# Editing a minibinder against a DUF6794 protein

The target is a DUF6794 domain-containing protein from Desulfobacterales.

Target sequence: MIPKSIGIELPLTIDEAVTTILNDLPLLDRTRLSAMGSDELYLIDREIGSQIAKDFRLWNGNDILLSDCLVAAQKFDEPTDPTFVIIHAVWQKLQDTHVLRLVKS

Starting binder sequence: HSGYLSRIIIIVLVGGYKDEDEVIELAEKLAEEKAEELGATILSSRIYVAEEGDETAYLKTAHAESPKKIGDLTIIITIKN

Structure prediction before any mutation:
Amino acid sequence: MIPKSIGIELPLTIDEAVTTILNDLPLLDRTRLSAMGSDELYLIDREIGSQIAKDFRLWNGNDILLSDCLVAAQKFDEPTDPTFVIIHAVWQKLQDTHVLRLVKS
Amino acid sequence: HSGYLSRIIIIVLVGGYKDEDEVIELAEKLAEEKAEELGATILSSRIYVAEEGDETAYLKTAHAESPKKIGDLTIIITIKN
Repeated sequence: MIPKSIGIELPLTIDEAVTTILNDLPLLDRTRLSAMGSDELYLIDREIGSQIAKDFRLWNGNDILLSDCLVAAQKFDEPTDPTFVIIHAVWQKLQDTHVLRLVKS
Repeated sequence: HSGYLSRIIIIVLVGGYKDEDEVIELAEKLAEEKAEELGATILSSRIYVAEEGDETAYLKTAHAESPKKIGDLTIIITIKN
């Protein structure tokens, strides 16, 4: 799910990062993420947050994306990592675009 | 005594299956077996389906708790046909 360094530009905004992630996320992973509650997203951040930061050079040169994430992080009531901001944005996009049908509860 | 229960999330992901009833039965069985293995009680669960083109994915999420000291635990069981 990594933008390749050769011939591929890094995302500079949260929206671009979301698009990049979703283009590489298989159906099974999109389904898992879409079905999670927002209070469970910390588990995803713990699992892959460091890889997202590495892939997008969040701490290693991509100051534009980092700044966008830090600004967006202010909308949360708690201190929020830039990687969680990206994950939350992916999840929010899936709420609108990934239709889950409840088949049993 | 400690008095705290560990929270457990059991996630069963199933792709490539054709029969919804069989997938539901399988997902329920696997989640129940895992909960029993951990001494946990399932408190709630849901099964979802997502379809995209020719692909189908089923997801069971089950929230459970155990009197054992396990901590917060997420268990992912993935089955792909």

All structures and binding outcomes here are computer predictions, not measurements.

## Round 1

The edits p.Glu52Ala and p.Glu55Val are predicted to impair binding. In the baseline, which is always the best design so far, binder Glu52 on strand 2 lies against target Leu27 and forms a salt bridge with target Arg30. Binder Glu55 on strand 3 only grazes that leucine. The variant cannot be placed reliably on the target. Alanine has neither the reach nor the charge to pair with arginine, a plausible cause, although the valine may contribute. The starting design remains the baseline.

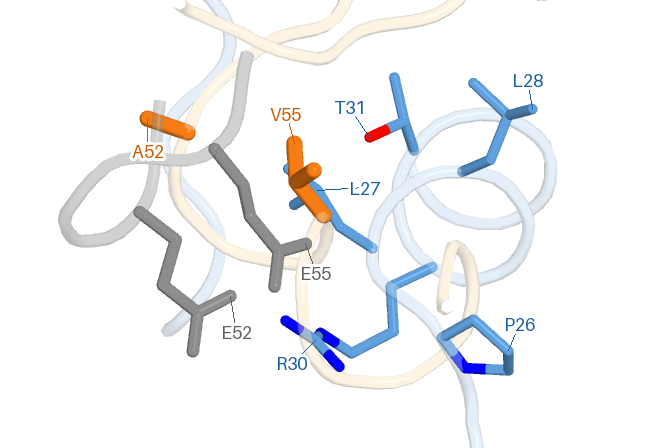
The edits p.Glu52Ala and p.Glu55Val on the baseline pose near target Leu27 and Arg30, with old side chains in gray, new ones in orange and target residues in blue. Dashes in these pictures mark polar contacts in a single prediction; the text goes by what most predictions agree on, which may be fewer bonds.

## Round 2

Combining p.Ile11Glu with p.Ala57Lys gives a large predicted loss. Binder Ile11 on strand 1 lightly touches target Arg32, while Ala57 on strand 3 rests against target Leu27 and Thr31. No dependable complex emerges for the variant. A long, charged lysine may not fit where a methyl group sits, but the paired edits leave the cause open. Neither is kept.

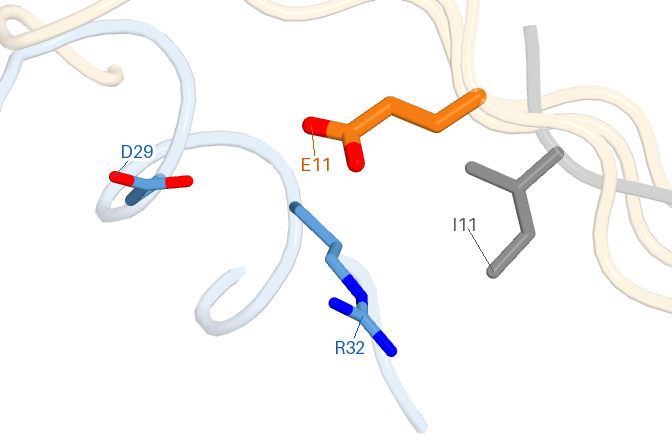
The edit p.Ile11Glu, laid onto the baseline pose beside target Asp29 and Arg32.

## Round 3

With p.Leu13Tyr and p.Thr56Ser, predicted affinity decreases sharply. Binder Leu13 on strand 1 makes a hydrophobic contact with target Leu28, and Thr56 on strand 3 brushes target Leu27. The variant's position is uncertain, so its contacts cannot be read. A broad, rigid ring may suit the Leu28 surface less well than leucine does, though the threonine's lost methyl group could also matter. The baseline stands.

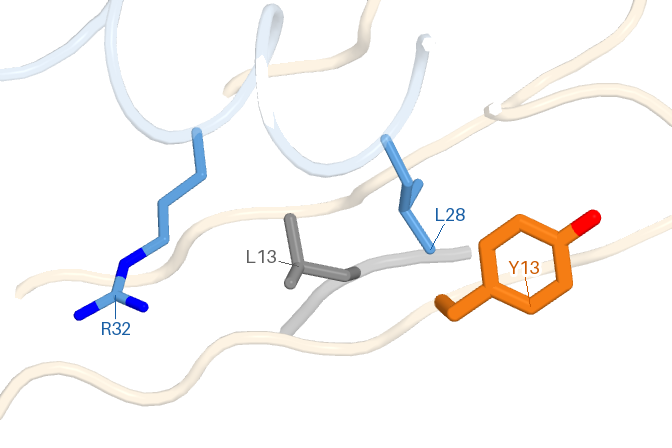
The edit p.Leu13Tyr on the baseline pose, with target Leu28 and Arg32.

## Round 4

The variant carrying p.Glu55Asp and p.Leu59Met ranks far lower. Both positions lie on binder strand 3, where Glu55 skims target Leu27 and Leu59 skims target Thr31 and Ala35. One edit shortens an acid, and the other makes a hydrophobic side chain more flexible. The variant has no reliable placement, and such light baseline contacts do not explain so large a loss. Both edits are dropped.

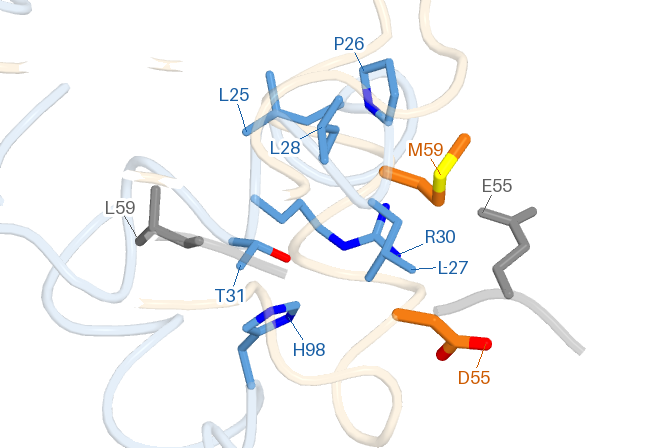
The edits p.Leu59Met and p.Glu55Asp on the baseline pose, near target Leu27, Arg30 and Thr31.

## Round 5

Together, p.Ile11Glu and p.Val49Glu are predicted to improve binding greatly. Binder Val49 on strand 2 had a backbone hydrogen bond to target Arg101 and lay against both Arg101 and Val103. Glu49 keeps the backbone bond and trades the packing for a salt bridge with the arginine. On strand 1, Glu11 replaces isoleucine's faint contact with packing and a salt bridge to target Arg32. Elsewhere, binder Glu20 meets target Val103 and binder Lys80 meets target Leu28, while binder Ala57 leaves target Thr31.

Each edit puts an acid where a hydrophobic residue faced an arginine, so charge pairing is the likely benefit, though their separate shares are unknown. Glu11's presence here also makes Lys57 the likelier problem in round 2. This variant becomes the baseline.

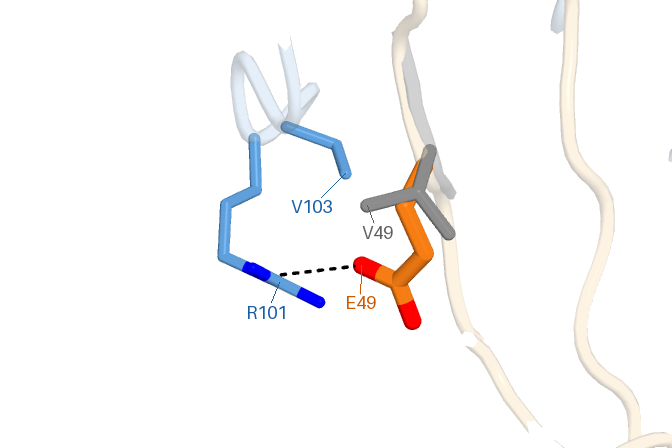
The edit p.Val49Glu beside target Arg101 and Val103.

## Round 6

A large predicted loss follows p.Leu5Pro and p.Glu49Ile. Binder Leu5 on strand 1 has no lasting target contact, whereas Glu49 holds target Arg101 through both backbone and side chain. The variant finds no settled position. Isoleucine cannot form the salt bridge, and proline, lacking an amide hydrogen, can disrupt a strand. Either could be responsible, and the baseline is unchanged.

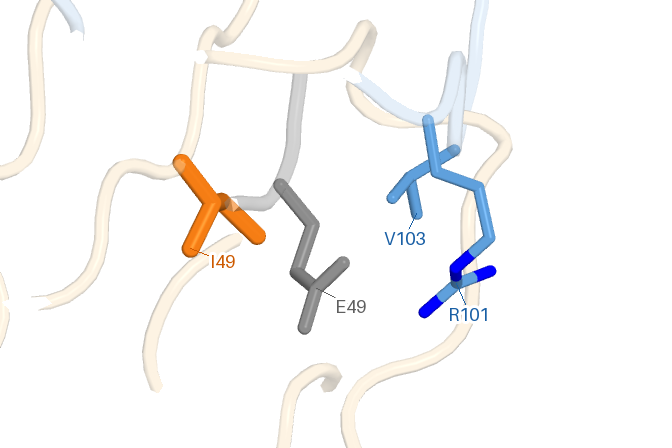
The edit p.Glu49Ile on the baseline pose, next to target Arg101 and Val103.

## Round 7

The edits p.Ser6Ala and p.Tyr17Lys make a much better predicted binder. Neither binder position, 6 on strand 1 or 17 in a loop, touches the target consistently before or after. The differences appear elsewhere. Binder Glu11 gains packing with target Leu28 and loses it with target Arg32, though their salt bridge survives. Binder Ala57 regains target Thr31, while binder Leu13 and Glu20 lose touch with target Arg32 and Val103, respectively.

These shifts do not clearly account for the gain, which may come indirectly through the binder's fold. Both edits are carried forward into the new baseline.

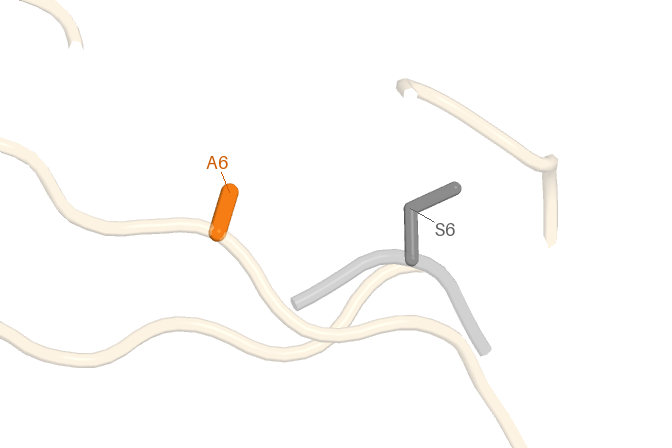
The edit p.Ser6Ala, with the old binder laid onto the new pose and no target residue near enough to draw.

## Round 8

Predicted affinity decreases steeply with p.Gly3Lys and p.Lys60Met. Binder positions 3, in a loop, and 60, on strand 3, stay clear of the target in both designs. Even so, binder Glu11 and Leu13 lose target Leu28, and binder Arg46 loses target Leu102. New contacts join binder Leu13, Glu20 and Ala50 to target Arg32, Val103 and Thr31, respectively. Weaker coverage of the target's leucines may matter, but the contacts do not show how the edits cause it. The variant is set aside.

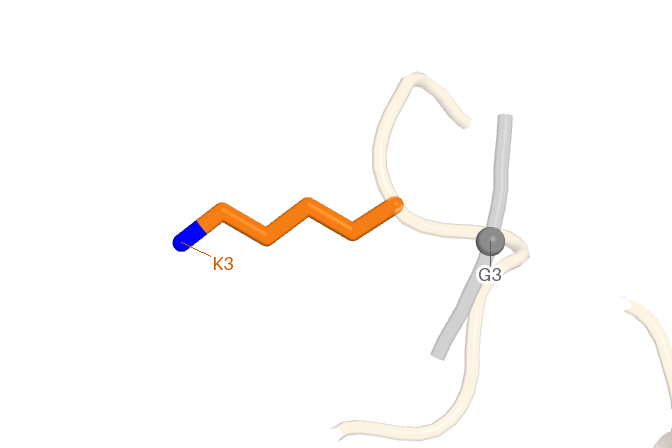
The edit p.Gly3Lys, with the old binder laid onto the new pose and no target residue within drawing range.

## Round 9

The pair p.Leu13Met and p.Ala57Ser is predicted to impair binding severely. In the baseline, binder Leu13 meets target Leu28, and binder Ala57 meets target Leu27 and Thr31. The variant yields no trustworthy arrangement. Methionine is more flexible than leucine, and serine brings a hydroxyl to a largely nonpolar contact, so this patch may be sensitive to even modest changes. Neither edit is retained.

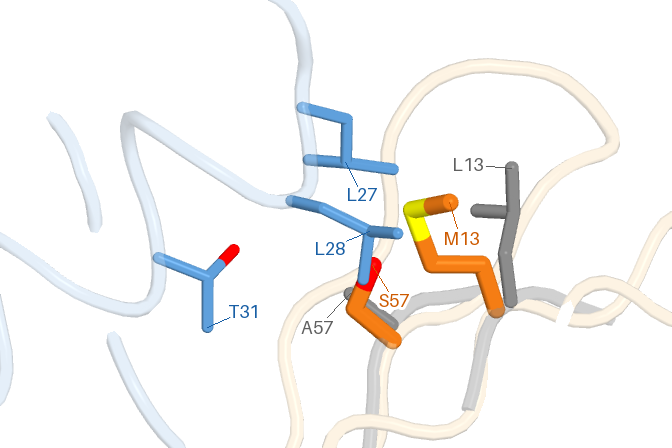
The edits p.Ala57Ser and p.Leu13Met on the baseline pose, with target Leu27, Leu28 and Thr31.

## Round 10

Introducing p.Ile70Leu and p.Thr78Val produces a much poorer predicted binder. Binder Ile70 sits in a loop with no persistent target contact, and Thr78 on strand 4 just reaches target Leu28. Both replacements are close in size to the originals, yet the complex becomes uncertain. The baseline contacts offer no explanation, and the edits are discarded.

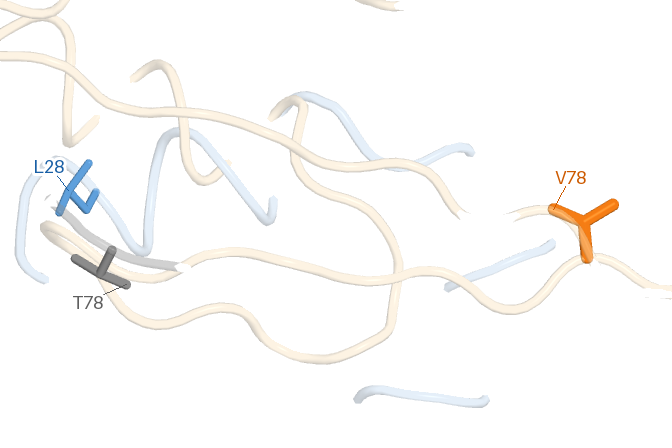
The edit p.Thr78Val, laid onto the baseline pose near target Leu28.

## Round 11

With p.Glu55Asp and p.Lys80Asn, the design ranks far lower. Binder Glu55 on strand 3 and Lys80 on strand 4 lightly touch target Leu27 and Leu28, respectively, and their shorter replacements make no stable contact. The binder shifts, its Glu11 and Leu13 leaving target Leu28 and its Ile47 no longer resting against target Val103. The longer side chains may help seat the edge of the interface, which would also fit the earlier losses involving Glu55. The baseline stays.

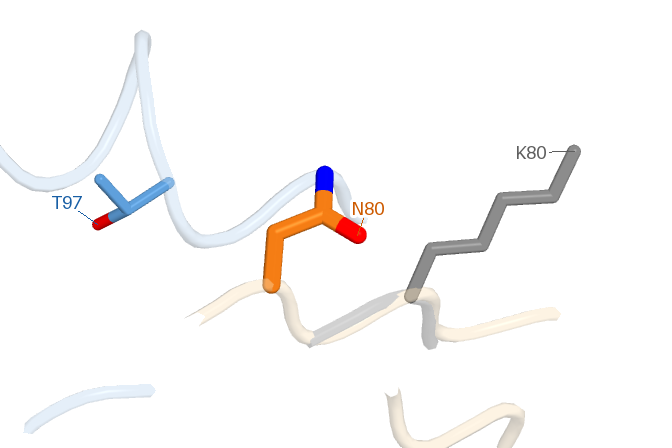
The edit p.Lys80Asn near target Thr97, with the old binder laid onto the new pose.

## Round 12

The edits p.Tyr48Leu and p.Leu59Tyr leave predicted affinity about the same. Binder Tyr48 on strand 2 covers target Ala35, Leu100 and Leu102, and the smaller leucine keeps all but Leu100. On strand 3, Leu59 touches target Thr31 and Arg32, whereas Tyr59 touches Arg32 and Ala35. Binder Arg46 gives up target Leu102 but gains a hydrogen bond to the backbone of target Ala35. Binder Glu11 loses target Leu28, while binder Leu13 and Glu20 pick up target Arg32 and Val103.

Both edited positions still offer sizeable hydrophobic surfaces, so they may be tolerant, or the edits may offset each other. The baseline is retained.

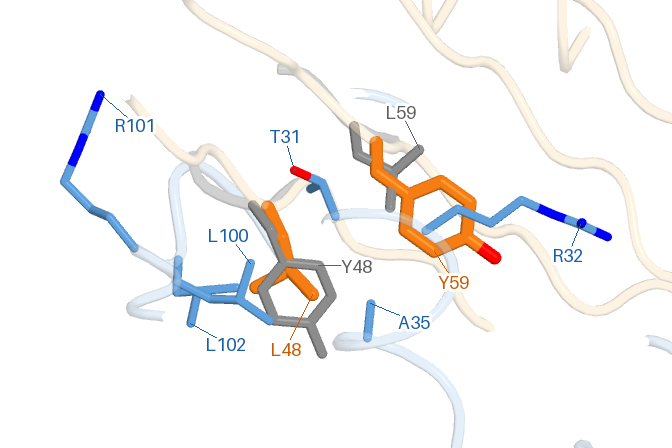
The edits p.Tyr48Leu and p.Leu59Tyr among target Thr31, Arg32, Ala35, Leu100 and Leu102.

## Round 13

Pairing p.Glu49Lys with p.Ala50Val, both on binder strand 2, brings a large predicted loss. Lys49 keeps the backbone hydrogen bond to target Arg101 and touches target Val103, but places a positive charge beside the arginine. Val50 extends alanine's contact with target His98 to Leu27, Thr31 and Leu100. Binder Leu13 and Tyr48 gain packing with target Arg32 and Arg101, respectively.

However, the salt bridge from binder Glu20 to target Arg101 disappears, and binder Glu11 loses both its bridge to target Arg32 and its contact with Leu28. Extra packing apparently cannot repay repulsion and lost charge pairs, although crowding by the valine remains possible. Neither edit survives.

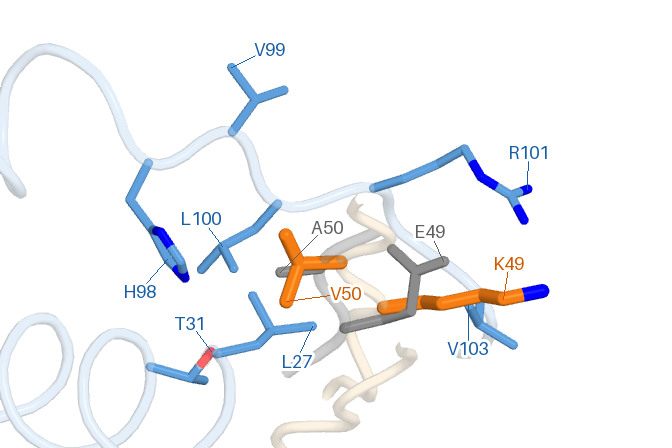
The edits p.Ala50Val and p.Glu49Lys, with target Leu27, Thr31, His98, Leu100, Arg101 and Val103.

## Round 14

The combination of p.Glu49Ile and p.His63Glu is predicted to impair binding greatly. The baseline has a salt bridge from binder Glu49 to target Arg101 and a hydrogen bond from binder His63, on strand 3, to target Glu40. The variant cannot be positioned with confidence. Isoleucine removes the charge pair, and Glu63 would set one acid against another, so both edits are plausible liabilities. The baseline holds.

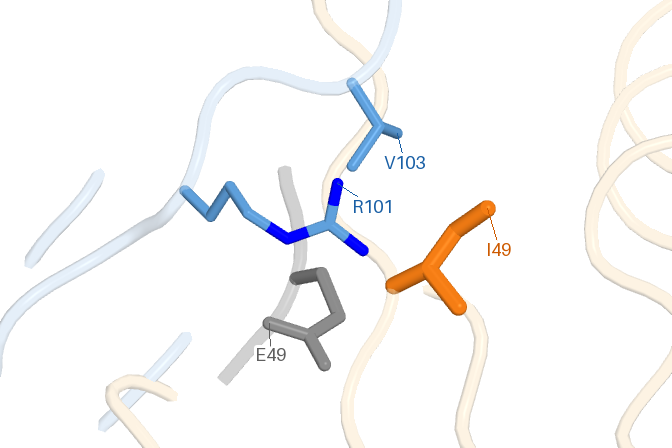
The edit p.Glu49Ile, overlaid on the baseline pose by target Arg101 and Val103.

## Round 15

After p.Lys29Glu and p.Glu49Ile, predicted affinity decreases markedly. Binder position 29 on helix 1 stays out of contact with the target. Ile49 preserves the backbone bond to target Arg101 and replaces the salt bridge with packing against Arg101 and Val103, just as the original valine sat. Binder Glu51 now pairs with the arginine, and binder Ala50 reaches target Thr31.

The end of the target strand loosens, however. Target Lys104 loses its salt bridge to binder Glu28 and its backbone bond to binder Ile47, and target Ser105 parts from binder Arg46. Recruiting another acid evidently does not rescue the design, though the new charge at position 29 may share the blame. The edits are not adopted.

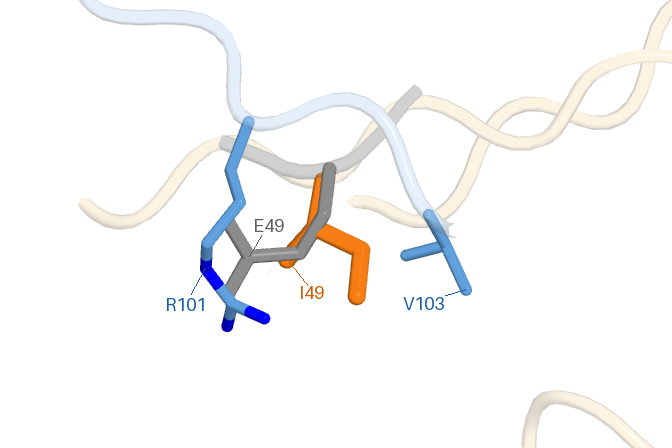
The edit p.Glu49Ile against target Arg101 and Val103.

## Round 16

The variant with p.Glu49Ile and p.Ile76Glu is a far poorer predicted binder. Besides removing the acid that pairs with target Arg101, it replaces binder Ile76 on strand 4, which lies against target Arg32. No reliable complex results. Glu76 might seem suited to an arginine, but binder Glu11 already supplies that charge partner, and isoleucine may serve to cover the arginine's hydrocarbon stem. The loss at position 49 could also suffice. The baseline remains.

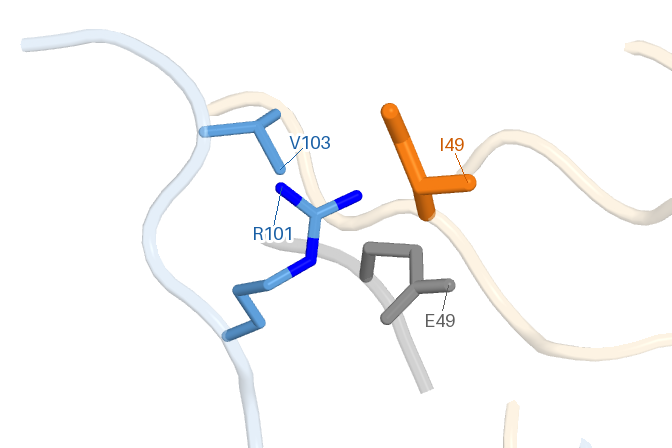
The edit p.Glu49Ile, placed on the baseline pose alongside target Arg101 and Val103.

## Round 17

A large predicted loss comes with p.Glu11Ala and p.Ala57Glu. Binder Glu11 touches target Leu28 and pairs with target Arg32, a bridge that alanine cannot make. Glu57 puts a bulky charge where alanine fits against target Leu27 and Thr31. The variant's placement is unresolved. Lysine, serine and glutamate at position 57 all accompany losses, which suggests a need for something small and nonpolar, though none is tested alone. Both edits are dropped.

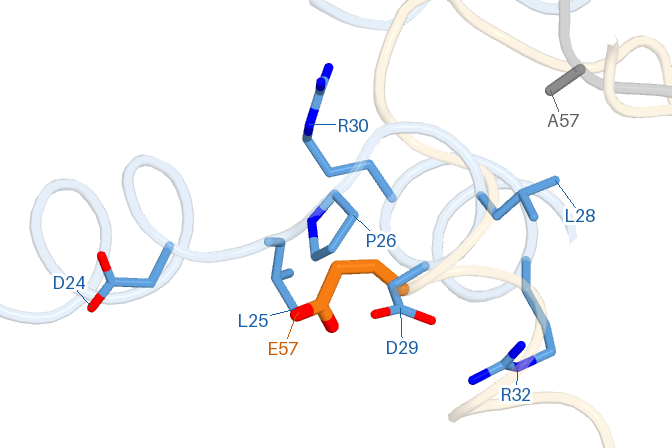
The edit p.Ala57Glu on the baseline pose, with target Pro26, Leu28, Asp29 and Arg30 among the residues drawn.

## Round 18

With p.Leu13Tyr and p.Thr78Phe, the design ranks much lower. Binder Tyr13 still lies against target Leu28, as leucine did, while Phe78 on strand 4 loses threonine's faint contact with it. Binder Glu11 gains packing with target Arg32, and binder Ala50 loses target His98. These modest changes explain little of the drop. Aromatic bulk on these binder strands may fit poorly even when contact persists. The baseline is kept.

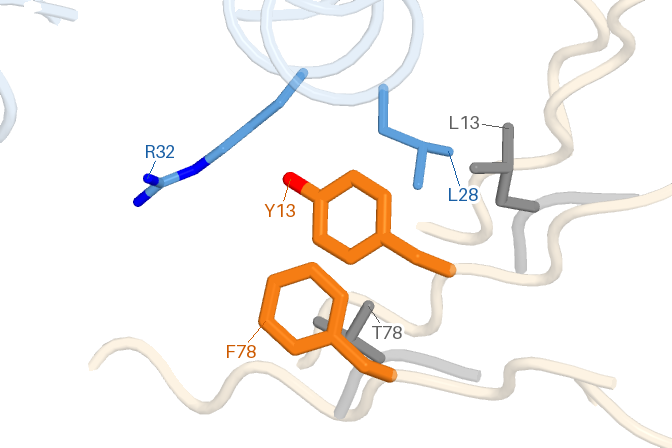
The edits p.Leu13Tyr and p.Thr78Phe near target Leu28 and Arg32, with the old binder laid onto the new pose.

## Round 19

The edits p.Glu49Val and p.Ile76Pro are predicted to impair binding severely. Restoring valine to binder position 49 forfeits its salt bridge with target Arg101. Proline replaces the isoleucine that covers target Arg32 and may also distort binder strand 4. The variant has no dependable pose to distinguish these effects, and it is not carried forward.

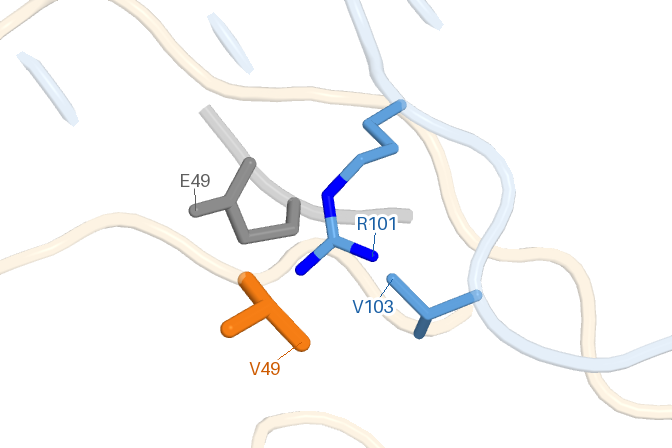
The edit p.Glu49Val on the baseline pose, beside target Arg101 and Val103.

## The resulting design

The best design is the baseline from round 7, carrying p.Ser6Ala, p.Ile11Glu, p.Tyr17Lys and p.Val49Glu. It is a far better predicted binder than the starting design, and its interface is modelled with confidence.

Final binder sequence: HSGYLARIIIEVLVGGKKDEDEVIELAEKLAEEKAEELGATILSSRIYEAEEGDETAYLKTAHAESPKKIGDLTIIITIKN

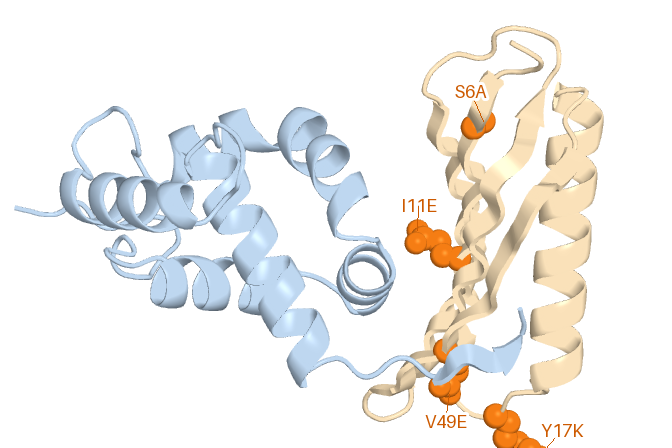
The whole final complex, with the target in pale blue, the binder in pale orange and side chains that differ from the start as orange spheres.

## What the predictions favor

The predictions favor a binder strand paired with the target's terminal strand, with binder Ile47 hydrogen-bonding to the backbone of target Val103 and Lys104, and binder position 49 to that of Arg101. Acids should face the target's positive charges: binder Glu49 and Glu20 at Arg101, Glu11 at Arg32, Glu52 at Arg30 and Glu28 at Lys104. The evidence is most consistent for Glu49, whose every replacement accompanies a large predicted loss. Binder His63 provides a hydrogen-bond partner for target Glu40.

Against the target's helical surface, the predictions favor binder Leu13 at Leu28, a small Ala57 at Leu27 and Thr31, and a hydrophobic Ile76 beside Arg32. Binder Ile24 and Ile47 cover target Val103. Positions 48 and 59 accept leucine and tyrosine in either order. Binder Ala6 and Lys17 are worth keeping together, although the contacts do not explain their predicted benefit.

The predictions disfavor a positive or hydrophobic residue at binder position 49, polar or charged residues at 57, aromatic bulk at 13 and 78, shortening of Glu55, and proline within the strands. Because every round changes a pair of residues, these preferences for single positions remain inferences.